Mutations in a minibinder against probable monothiol glutaredoxin 2

The target is probable monothiol glutaredoxin 2.

Target sequence: MTENKNFEFIENEIKNNKVVLFMKGTKEATMCGFSAKVVAILNKLGVEFRDINVFVNPEFREDLKKFSDWPTFPQLYIKGELVGGCDIATELYNNGELEKMLKG

Starting binder sequence: ETRRERNRRLAAREIVRMAAPNARTEDELVANFRYVAEGDNLDMQKISDEQAEVVAEQMGKYAGLSRRRARRVVRRLRAPR

In silico complex, binder last:
């Protein structure tokens, strides 16, 4: 088991929160249109989510990529599992599956 | 397909779909892709041959490039500027 502080933080956040969005910026002050789109989708569905700015420290982006095997941002986790980024979240929203995952 | 392989394929799709709609030329596609990759601290010069092929496949599917052109774009992305 690694002793990487960022890995521990990521594990705790996805364990302790049903919905976690790792994003560029915050849900109140987004820094990227792709992150903003996922925030908008989640707000439209009316679910609470934990937002985590990937720029919180210089190692965080690389550590999250290693943790998830997902090299882009945003990254959406539901019930501890990586769902995907903006493209997948949008697709699941448009076909109704994201709502089922969030409200089931 | 392993979870790692799936994640890399779908992430490649996402980058291509972010880069392609605003590109009118191959030069613009390369530049847009680099811009997106740099924003995510993703070094295209260090990707494996396997990852390069995955990116090229996604370019074929989602940017409308022939296999030959997609592989050329990826070679350009892997080359020094």
């Amino acid at each position: 088991m690694t002793e990487n502080k960022n890995f521990e933080f990521i594990e705790n956040e996805i364990k302790n929160n049903k919905v976690v969005l790792f994003m560029k910026g915050t849900k109140e002050a987004t820094m990227c249109g792709f992150s903003a789109k996922v925030v908008a989708i989640l707000n439209k569905l009316g679910v609470e989510f934990r937002d985590i700015n990937v720029f919180v420290n210089p190692e965080f982006r690389e550590d999250l990529k290693k943790f998830s095997d997902w090299p882009t941002f945003p990254q959406l986790y539901i019930k501890g599992e990586l769902v995907g980024g903006c493209d997948i979240a949008t697709e699941l929203y448009n076909n109704g599956e994201l709502e089922k995952m969030l409200k089931g | 397909e392993t979870r790692r392989e799936r994640n890399r394929r779908l992430a490649a799709r996402e980058i291509v779909r972010m880069a392609a709609p605003n590109a009118r030329t191959e030069d613009e596609l390369v530049a847009n892709f680099r811009y997106v990759a740099e924003g995510d601290n993703l070094d295209m010069q260090k990707i494996s041959d396997e990852q390069a092929e995955v990116v090229a496949e996604q370019m074929g599917k989602y940017a409308g490039l022939s296999r030959r052109r997609a592989r050329r774009v990826v070679r350009r992305l892997r080359a020094p500027r």

All structures and outcomes here are computational predictions, and none has been checked by experiment.

The first design puts alanine in place of Arg8 and leucine in place of Arg13, both in the binder's first helix. Arg8 only grazes the target's Asp69, while Arg13 forms salt bridges with the target's Asp87 and Glu91. It would seem that the pair leaves predicted affinity lower. No reliable binding pose emerges. Losing the salt bridges is a plausible cause, though the two mutations cannot be separated. The starting binder remains the incumbent, the best design so far and the one each new design is built on.

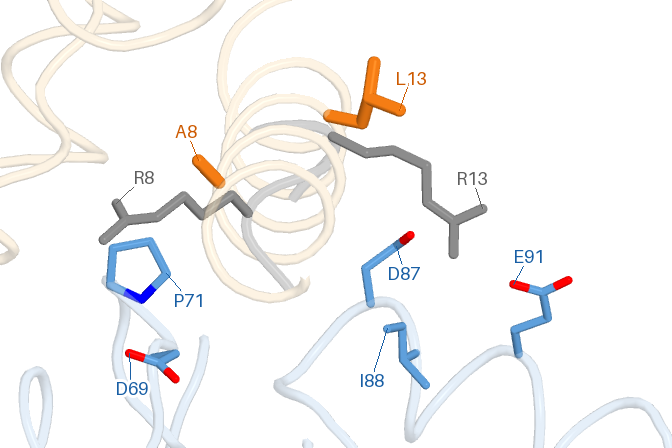
Leucine in place of Arg13 and alanine in place of Arg8, with old side chains gray, new ones orange, and target residues including Asp69, Asp87 and Glu91 blue. Throughout, dashed lines are the polar contacts of just the one model drawn; the text counts only contacts that most of the models share.

Next come isoleucine in place of Leu10, in the first helix, and alanine in place of Leu42, in a binder loop. Leu10 rests against the target's Trp70 and Ile88, and Leu42 against its Pro71. The result is predicted to bind more loosely than the incumbent. It cannot be placed on the target with confidence, perhaps because branching near the backbone at one position and shortening at the other disturb the hydrophobic fit.

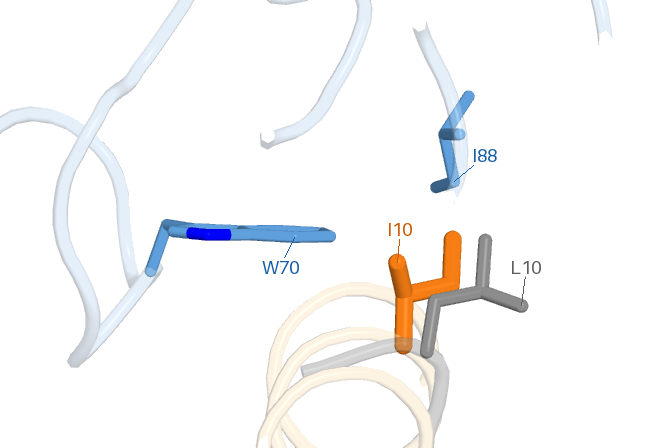
Isoleucine in place of Leu10, overlaid on the earlier pose beside target Trp70 and Ile88.

Another design has phenylalanine in place of Arg8 and serine in place of Asp40. Binder Arg8 brushes the target's Asp69. Asp40, in the second helix, has a salt bridge to target Lys24, a backbone hydrogen bond to Lys65, and packing against Thr72 and Phe73. For this variant, computed affinity improves, and both mutations are carried forward. Phe8 lies against target Pro71, while Ser40 touches target Thr72 and bonds backbone to backbone with Phe73. Elsewhere, binder Arg3 engages target Phe67 and Asp69, although some contacts drop out, including Arg13's bridge to target Asp87. An aromatic ring on proline and a small residue that lets the backbones meet could each help, but neither can be credited alone.

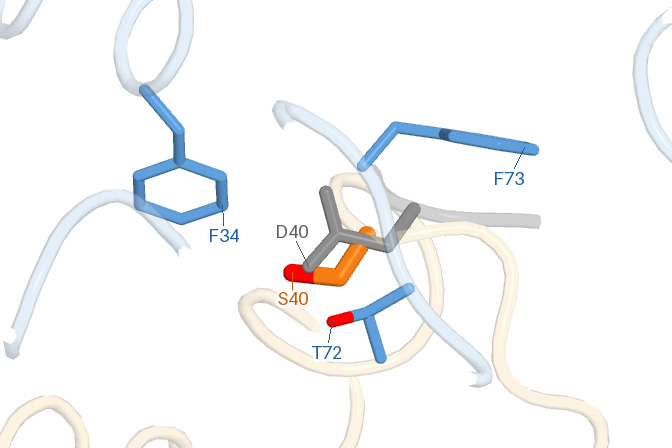
Serine in place of Asp40, with the old binder overlaid on the new pose near target Phe34, Thr72 and Phe73.

Back in the first helix, a design tries phenylalanine in place of Asn7 and tyrosine in place of Ala11. Asn7 hydrogen-bonds to the target backbone at Ser68 and Asp69 and leans on Asp69 and Trp70. Ala11 sits against target Trp70 and Pro71. These mutations are expected to lower affinity sharply. No dependable pose is found. Two large rings may crowd a close-fitting surface, and phenylalanine cannot supply asparagine's hydrogen bonds.

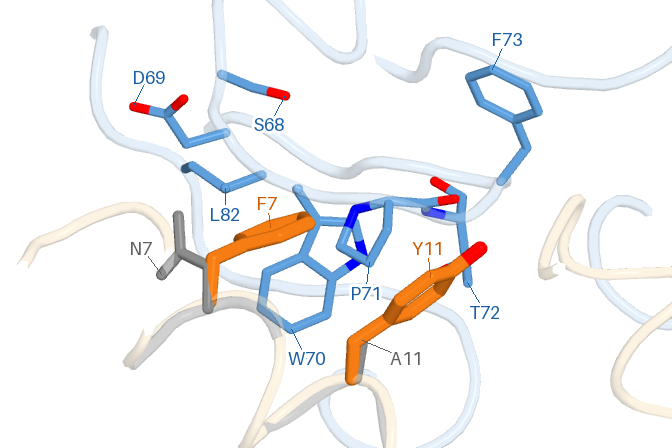
Phenylalanine in place of Asn7 and tyrosine in place of Ala11, overlaid on the earlier pose near target Ser68, Asp69, Trp70 and Pro71.

Leucine in place of Ile15 changes a first-helix residue that makes only glancing contact with the target's Thr72. This appears to leave predicted affinity much higher, and Leu15 joins the incumbent. The new side chain also just skims Thr72, so the contacts do not explain the gain. Leucine generally suits a helix better than isoleucine does, and it may steady this part of the binder.

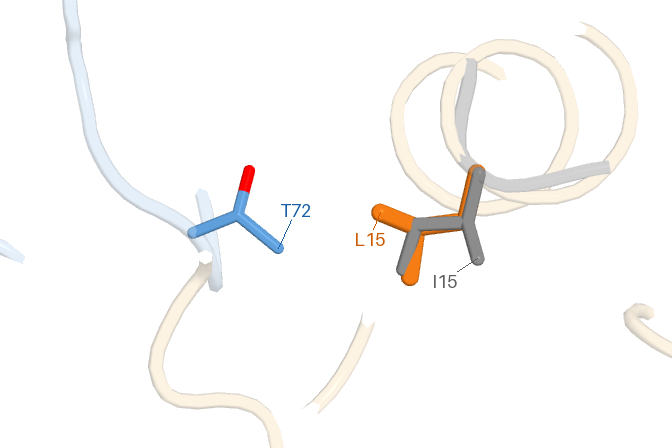
Leucine in place of Ile15, beside target Thr72.

The next design carries isoleucine in place of Arg4 and glutamate in place of Arg17. Each of these first-helix arginines lies against a target aspartate and forms a salt bridge with it, Arg4 with Asp69 and Arg17 with Asp87. The resulting binder is modelled as far looser than the incumbent. Ile4 still touches Asp69 but cannot pair with its charge, and Glu17 brings a negative charge close to target Asp87 and Glu91. Lost attraction and added repulsion probably both count, in unknown proportions.

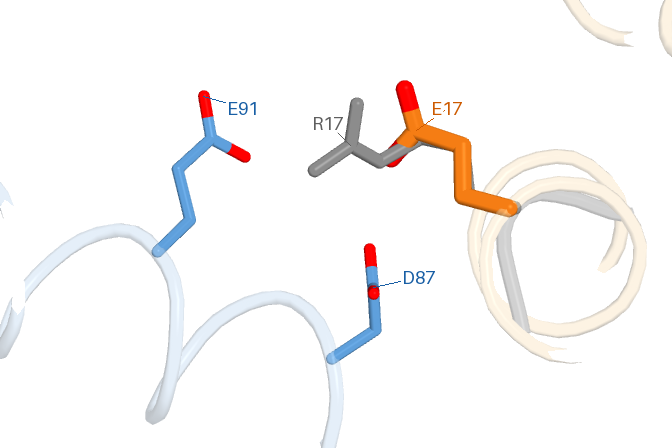
Glutamate in place of Arg17, near target Asp87 and Glu91.

Glutamine in place of Met18 is paired with arginine in place of Ala79. Met18, in the first helix, nestles against the target's Phe34, Cys86 and Asp87, whereas Ala79 is in a binder loop with no consistent target contact. For this variant, predicted affinity declines steeply. Gln18 keeps only Phe34, Arg79 finds no lasting partner, and binder Tyr35 loses its own contact with Phe34. The polar amide at position 18 is the likelier cause, although this design does not isolate it.

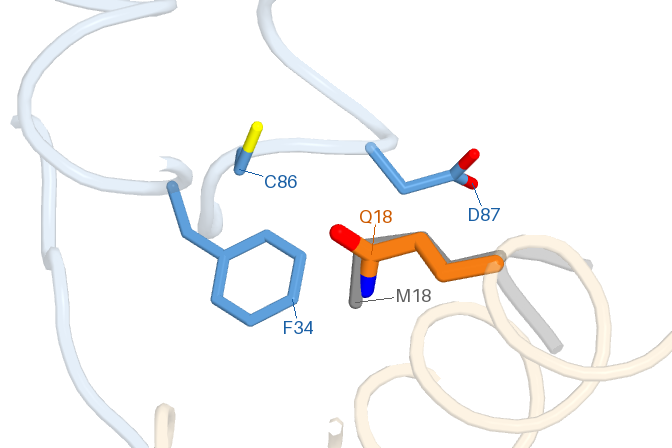
Glutamine in place of Met18, with target Phe34, Cys86 and Asp87.

Leucine in place of Met18, on its own, presents a different hydrophobic side chain to the same target residues. Computed binding deteriorates greatly. Like glutamine, leucine touches target Phe34 but loses Cys86 and Asp87. Hydrophobicity alone seems insufficient, and methionine's long, flexible, unbranched side chain may be what spans this patch.

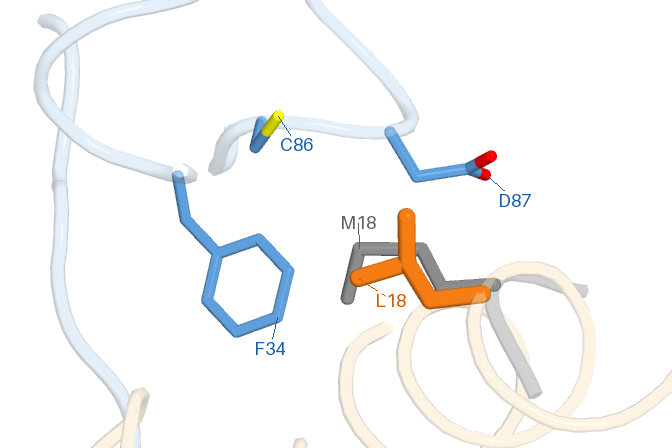
Leucine in place of Met18, with target Phe34, Cys86 and Asp87.

Valine in place of Glu14 and tryptophan in place of Gly39 alter the first and second helices together. Glu14 fits against the target's Trp70, Gly85, Asp87 and Ile88 and hydrogen-bonds to the backbone of Gly85 and Ile88, despite sharing Asp87's charge. Binder Gly39 makes a backbone hydrogen bond to target Lys24. The pair is expected to lower affinity severely. No trustworthy pose results. Valine cannot make glutamate's hydrogen bonds, and tryptophan may not fit where glycine sits, so either could be responsible.

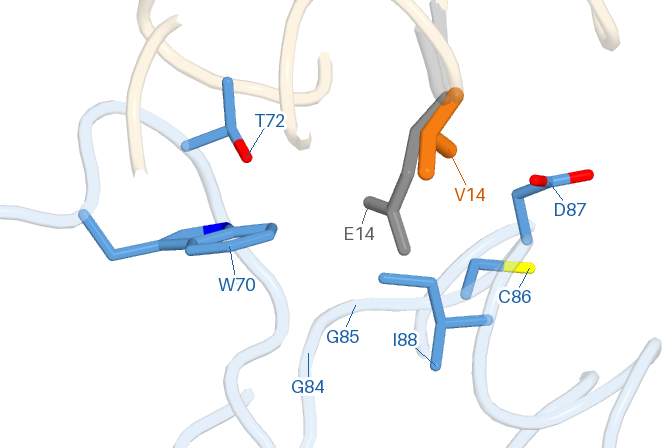
Valine in place of Glu14, overlaid on the earlier pose near target Trp70, Gly85, Asp87 and Ile88.

Near the start of the first helix, a design puts leucine in place of Arg3. The arginine hydrogen-bonds to the backbone of target Phe67 and lies along Asp69, forming a salt bridge with it. It would seem that this leaves predicted affinity lower. Leu3 scarcely reaches Asp69, which suggests that arginine's length and charged tip help secure this end of the helix.

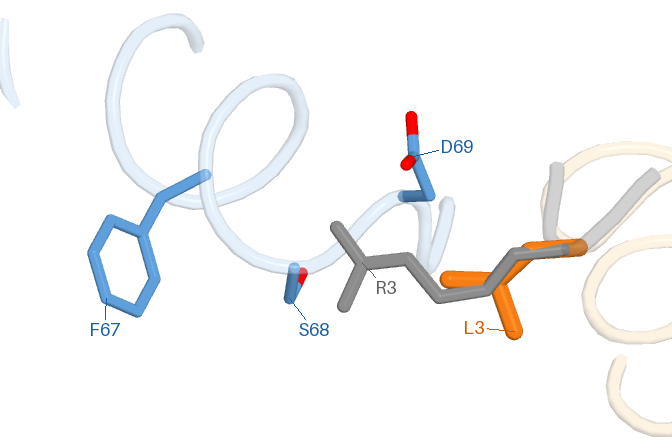
Leucine in place of Arg3, near target Phe67, Ser68 and Asp69.

Glutamine in place of Ser40 lengthens the binder residue that touches target Thr72 and pairs backbones with Phe73. The result is predicted to be a much looser binder than the incumbent. Gln40 keeps Thr72, still hydrogen-bonds to the Phe73 backbone and also reaches target Phe34. However, binder Glu14 loses its packing against target Ile88, and binder Met18 loses target Cys86. The extra bulk may nudge the first helix out of its seat.

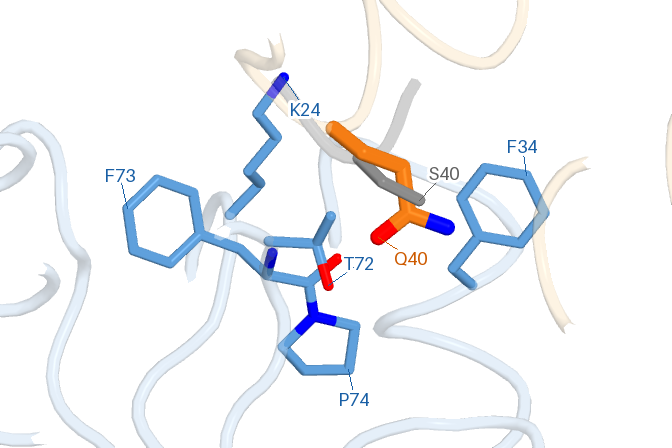
Glutamine in place of Ser40, near target Lys24, Phe34, Thr72 and Phe73.

In the adjoining binder loop comes aspartate in place of Asn41. The asparagine hydrogen-bonds to the target's Lys24, makes a backbone hydrogen bond to Lys65 and rests on Phe73. For this variant, modelled affinity improves, and it becomes the incumbent. Asp41 retains the backbone bond and the Phe73 contact while forming salt bridges with target Lys24, Arg61 and Lys65. It adds charge with almost no change in shape, and attraction to this basic cluster apparently outweighs the nearness of the target's acidic Glu62.

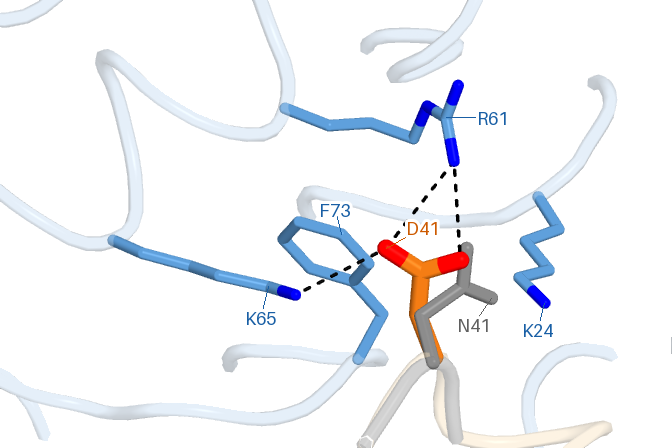
Aspartate in place of Asn41, among target Lys24, Arg61, Lys65 and Phe73.

Another design combines valine in place of Asn7 with tyrosine in place of Phe8. Binder Asn7 bonds to the target backbone at Ser68 and Asp69, and Phe8 covers target Pro71. Predicted binding deteriorates markedly. Val7 preserves the packing against target Asp69 and Trp70 without the hydrogen bonds, Tyr8 stays on Pro71, and binder Arg3 loses part of its hold. The missing hydrogen bonds are the more evident explanation, but tyrosine's added hydroxyl cannot be ruled out.

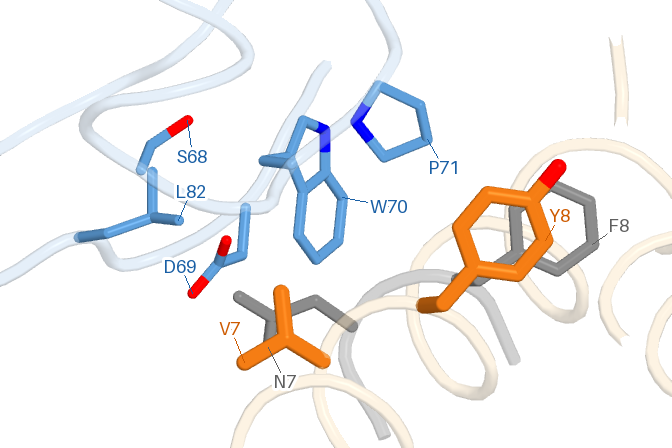
Valine in place of Asn7 and tyrosine in place of Phe8, near target Ser68, Asp69, Trp70 and Pro71.

Serine in place of Asn7, alone, offers a hydroxyl where the amide meets the target's Ser68, Asp69 and Trp70. This mutation is expected to lower affinity greatly. The binder has no convincing pose, so there are no new contacts to read. Serine may be too short to reach the target backbone. A need for asparagine's hydrogen bonds would also fit the phenylalanine and valine designs.

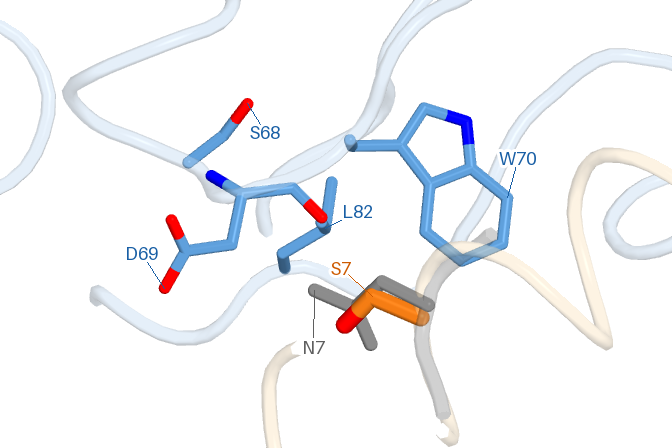
Serine in place of Asn7, near target Ser68, Asp69 and Trp70.

Alanine in place of Glu14 trims the binder side chain that sits near the like-charged target Asp87 and bonds to the backbone of Gly85 and Ile88. This appears to leave computed affinity far lower. Ala14 touches only Asp87, and binder Arg3 and Arg17 lose contacts too. Glutamate's hydrogen bonds and packing are probably worth much more than any repulsion they come with.

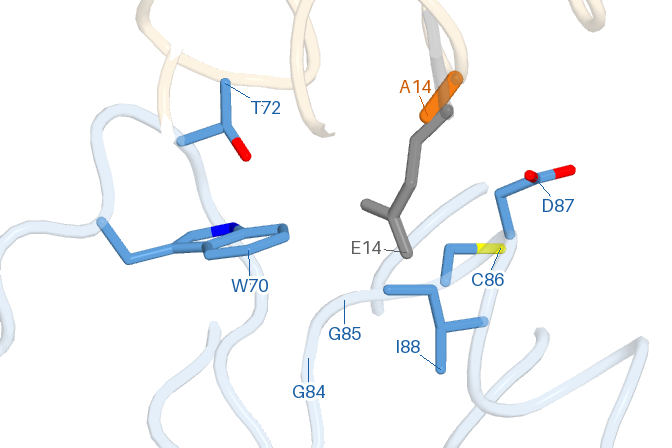
Alanine in place of Glu14, near target Trp70, Gly85, Asp87 and Ile88.

Aspartate in place of Glu14 keeps the charge that faces the target's Gly85 to Ile88 stretch, on a side chain one carbon shorter. The resulting binder is predicted to be far looser than the incumbent. Asp14 touches target Asp87 and Ile88 and remains near Asp87's charge, but it loses the backbone hydrogen bonds and the contact with target Trp70. Together with the alanine and valine designs, this suggests that the carboxylate needs glutamate's reach to be useful.

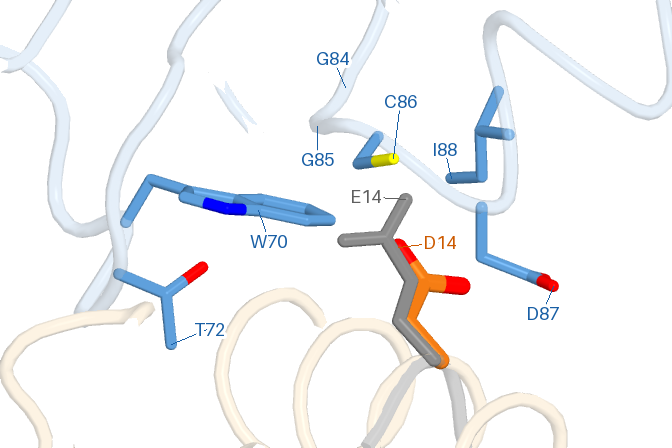
Aspartate in place of Glu14, near target Trp70, Gly85, Asp87 and Ile88.

Histidine in place of Ser40 introduces a ring where the binder meets target Thr72 and the backbone of Phe73. For this variant, predicted affinity declines sharply. His40 keeps both interactions and adds contact with target Phe34, so the contacts alone do not account for the drop. As with glutamine, a larger residue fares worse than serine, which points to limited room.

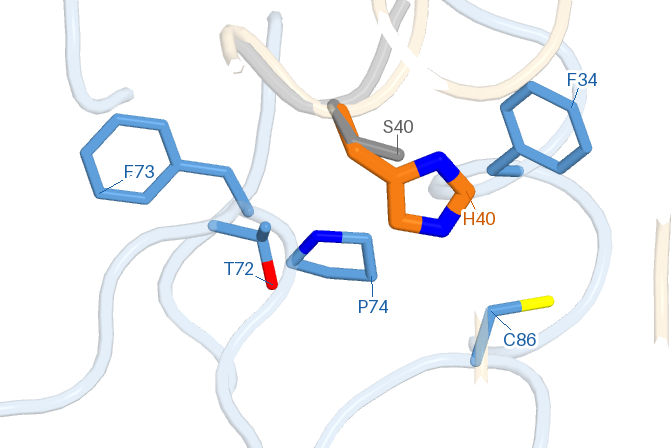
Histidine in place of Ser40, near target Phe34, Thr72 and Phe73.

The best design overall has phenylalanine in place of Arg8, leucine in place of Ile15, serine in place of Asp40 and aspartate in place of Asn41. It is predicted to bind far more tightly than the starting binder.

Final binder sequence: ETRRERNFRLAARELVRMAAPNARTEDELVANFRYVAEGSDLDMQKISDEQAEVVAEQMGKYAGLSRRRARRVVRRLRAPR

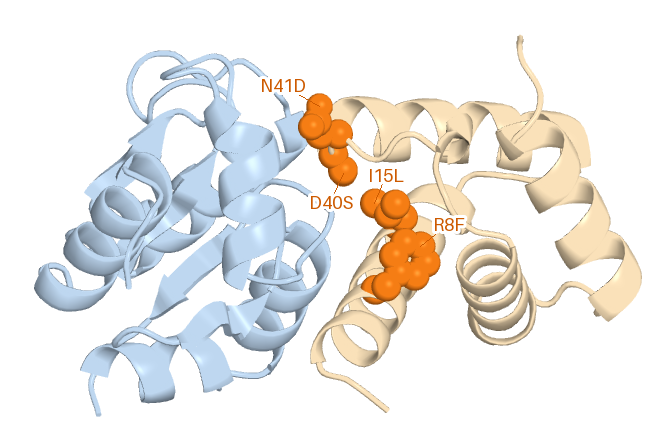
The whole final complex, with the target pale blue, the binder pale orange and the side chains that differ from the start as orange spheres.

Against this target, the predictions favor a binder that matches charge patch by patch. Binder Arg3 and Arg4 face the target's Asp69, binder Arg13 and Arg17 face its Asp87 and Glu91, and binder Asp41 meets its Lys24, Arg61 and Lys65. Of those arginines, only Arg3 is tested alone. The predictions also favor polar side chains long enough to hydrogen-bond to the target backbone, namely asparagine at binder position 7 and glutamate at 14.

For packing, the favored binder has methionine at 18 across the target's Phe34, Cys86 and Asp87, leucine at 15 beside its Thr72, and a small serine at 40 where the backbones meet. Binder Phe8, Leu10 and Ala11 cover the target's Trp70 and Pro71, though the evidence for each comes from paired mutations. The predictions argue against removing the arginines that face the acidic patches, shortening Asn7 or Glu14, trading Met18 for leucine, and adding bulk at position 40 or, less certainly, at 11 and 39.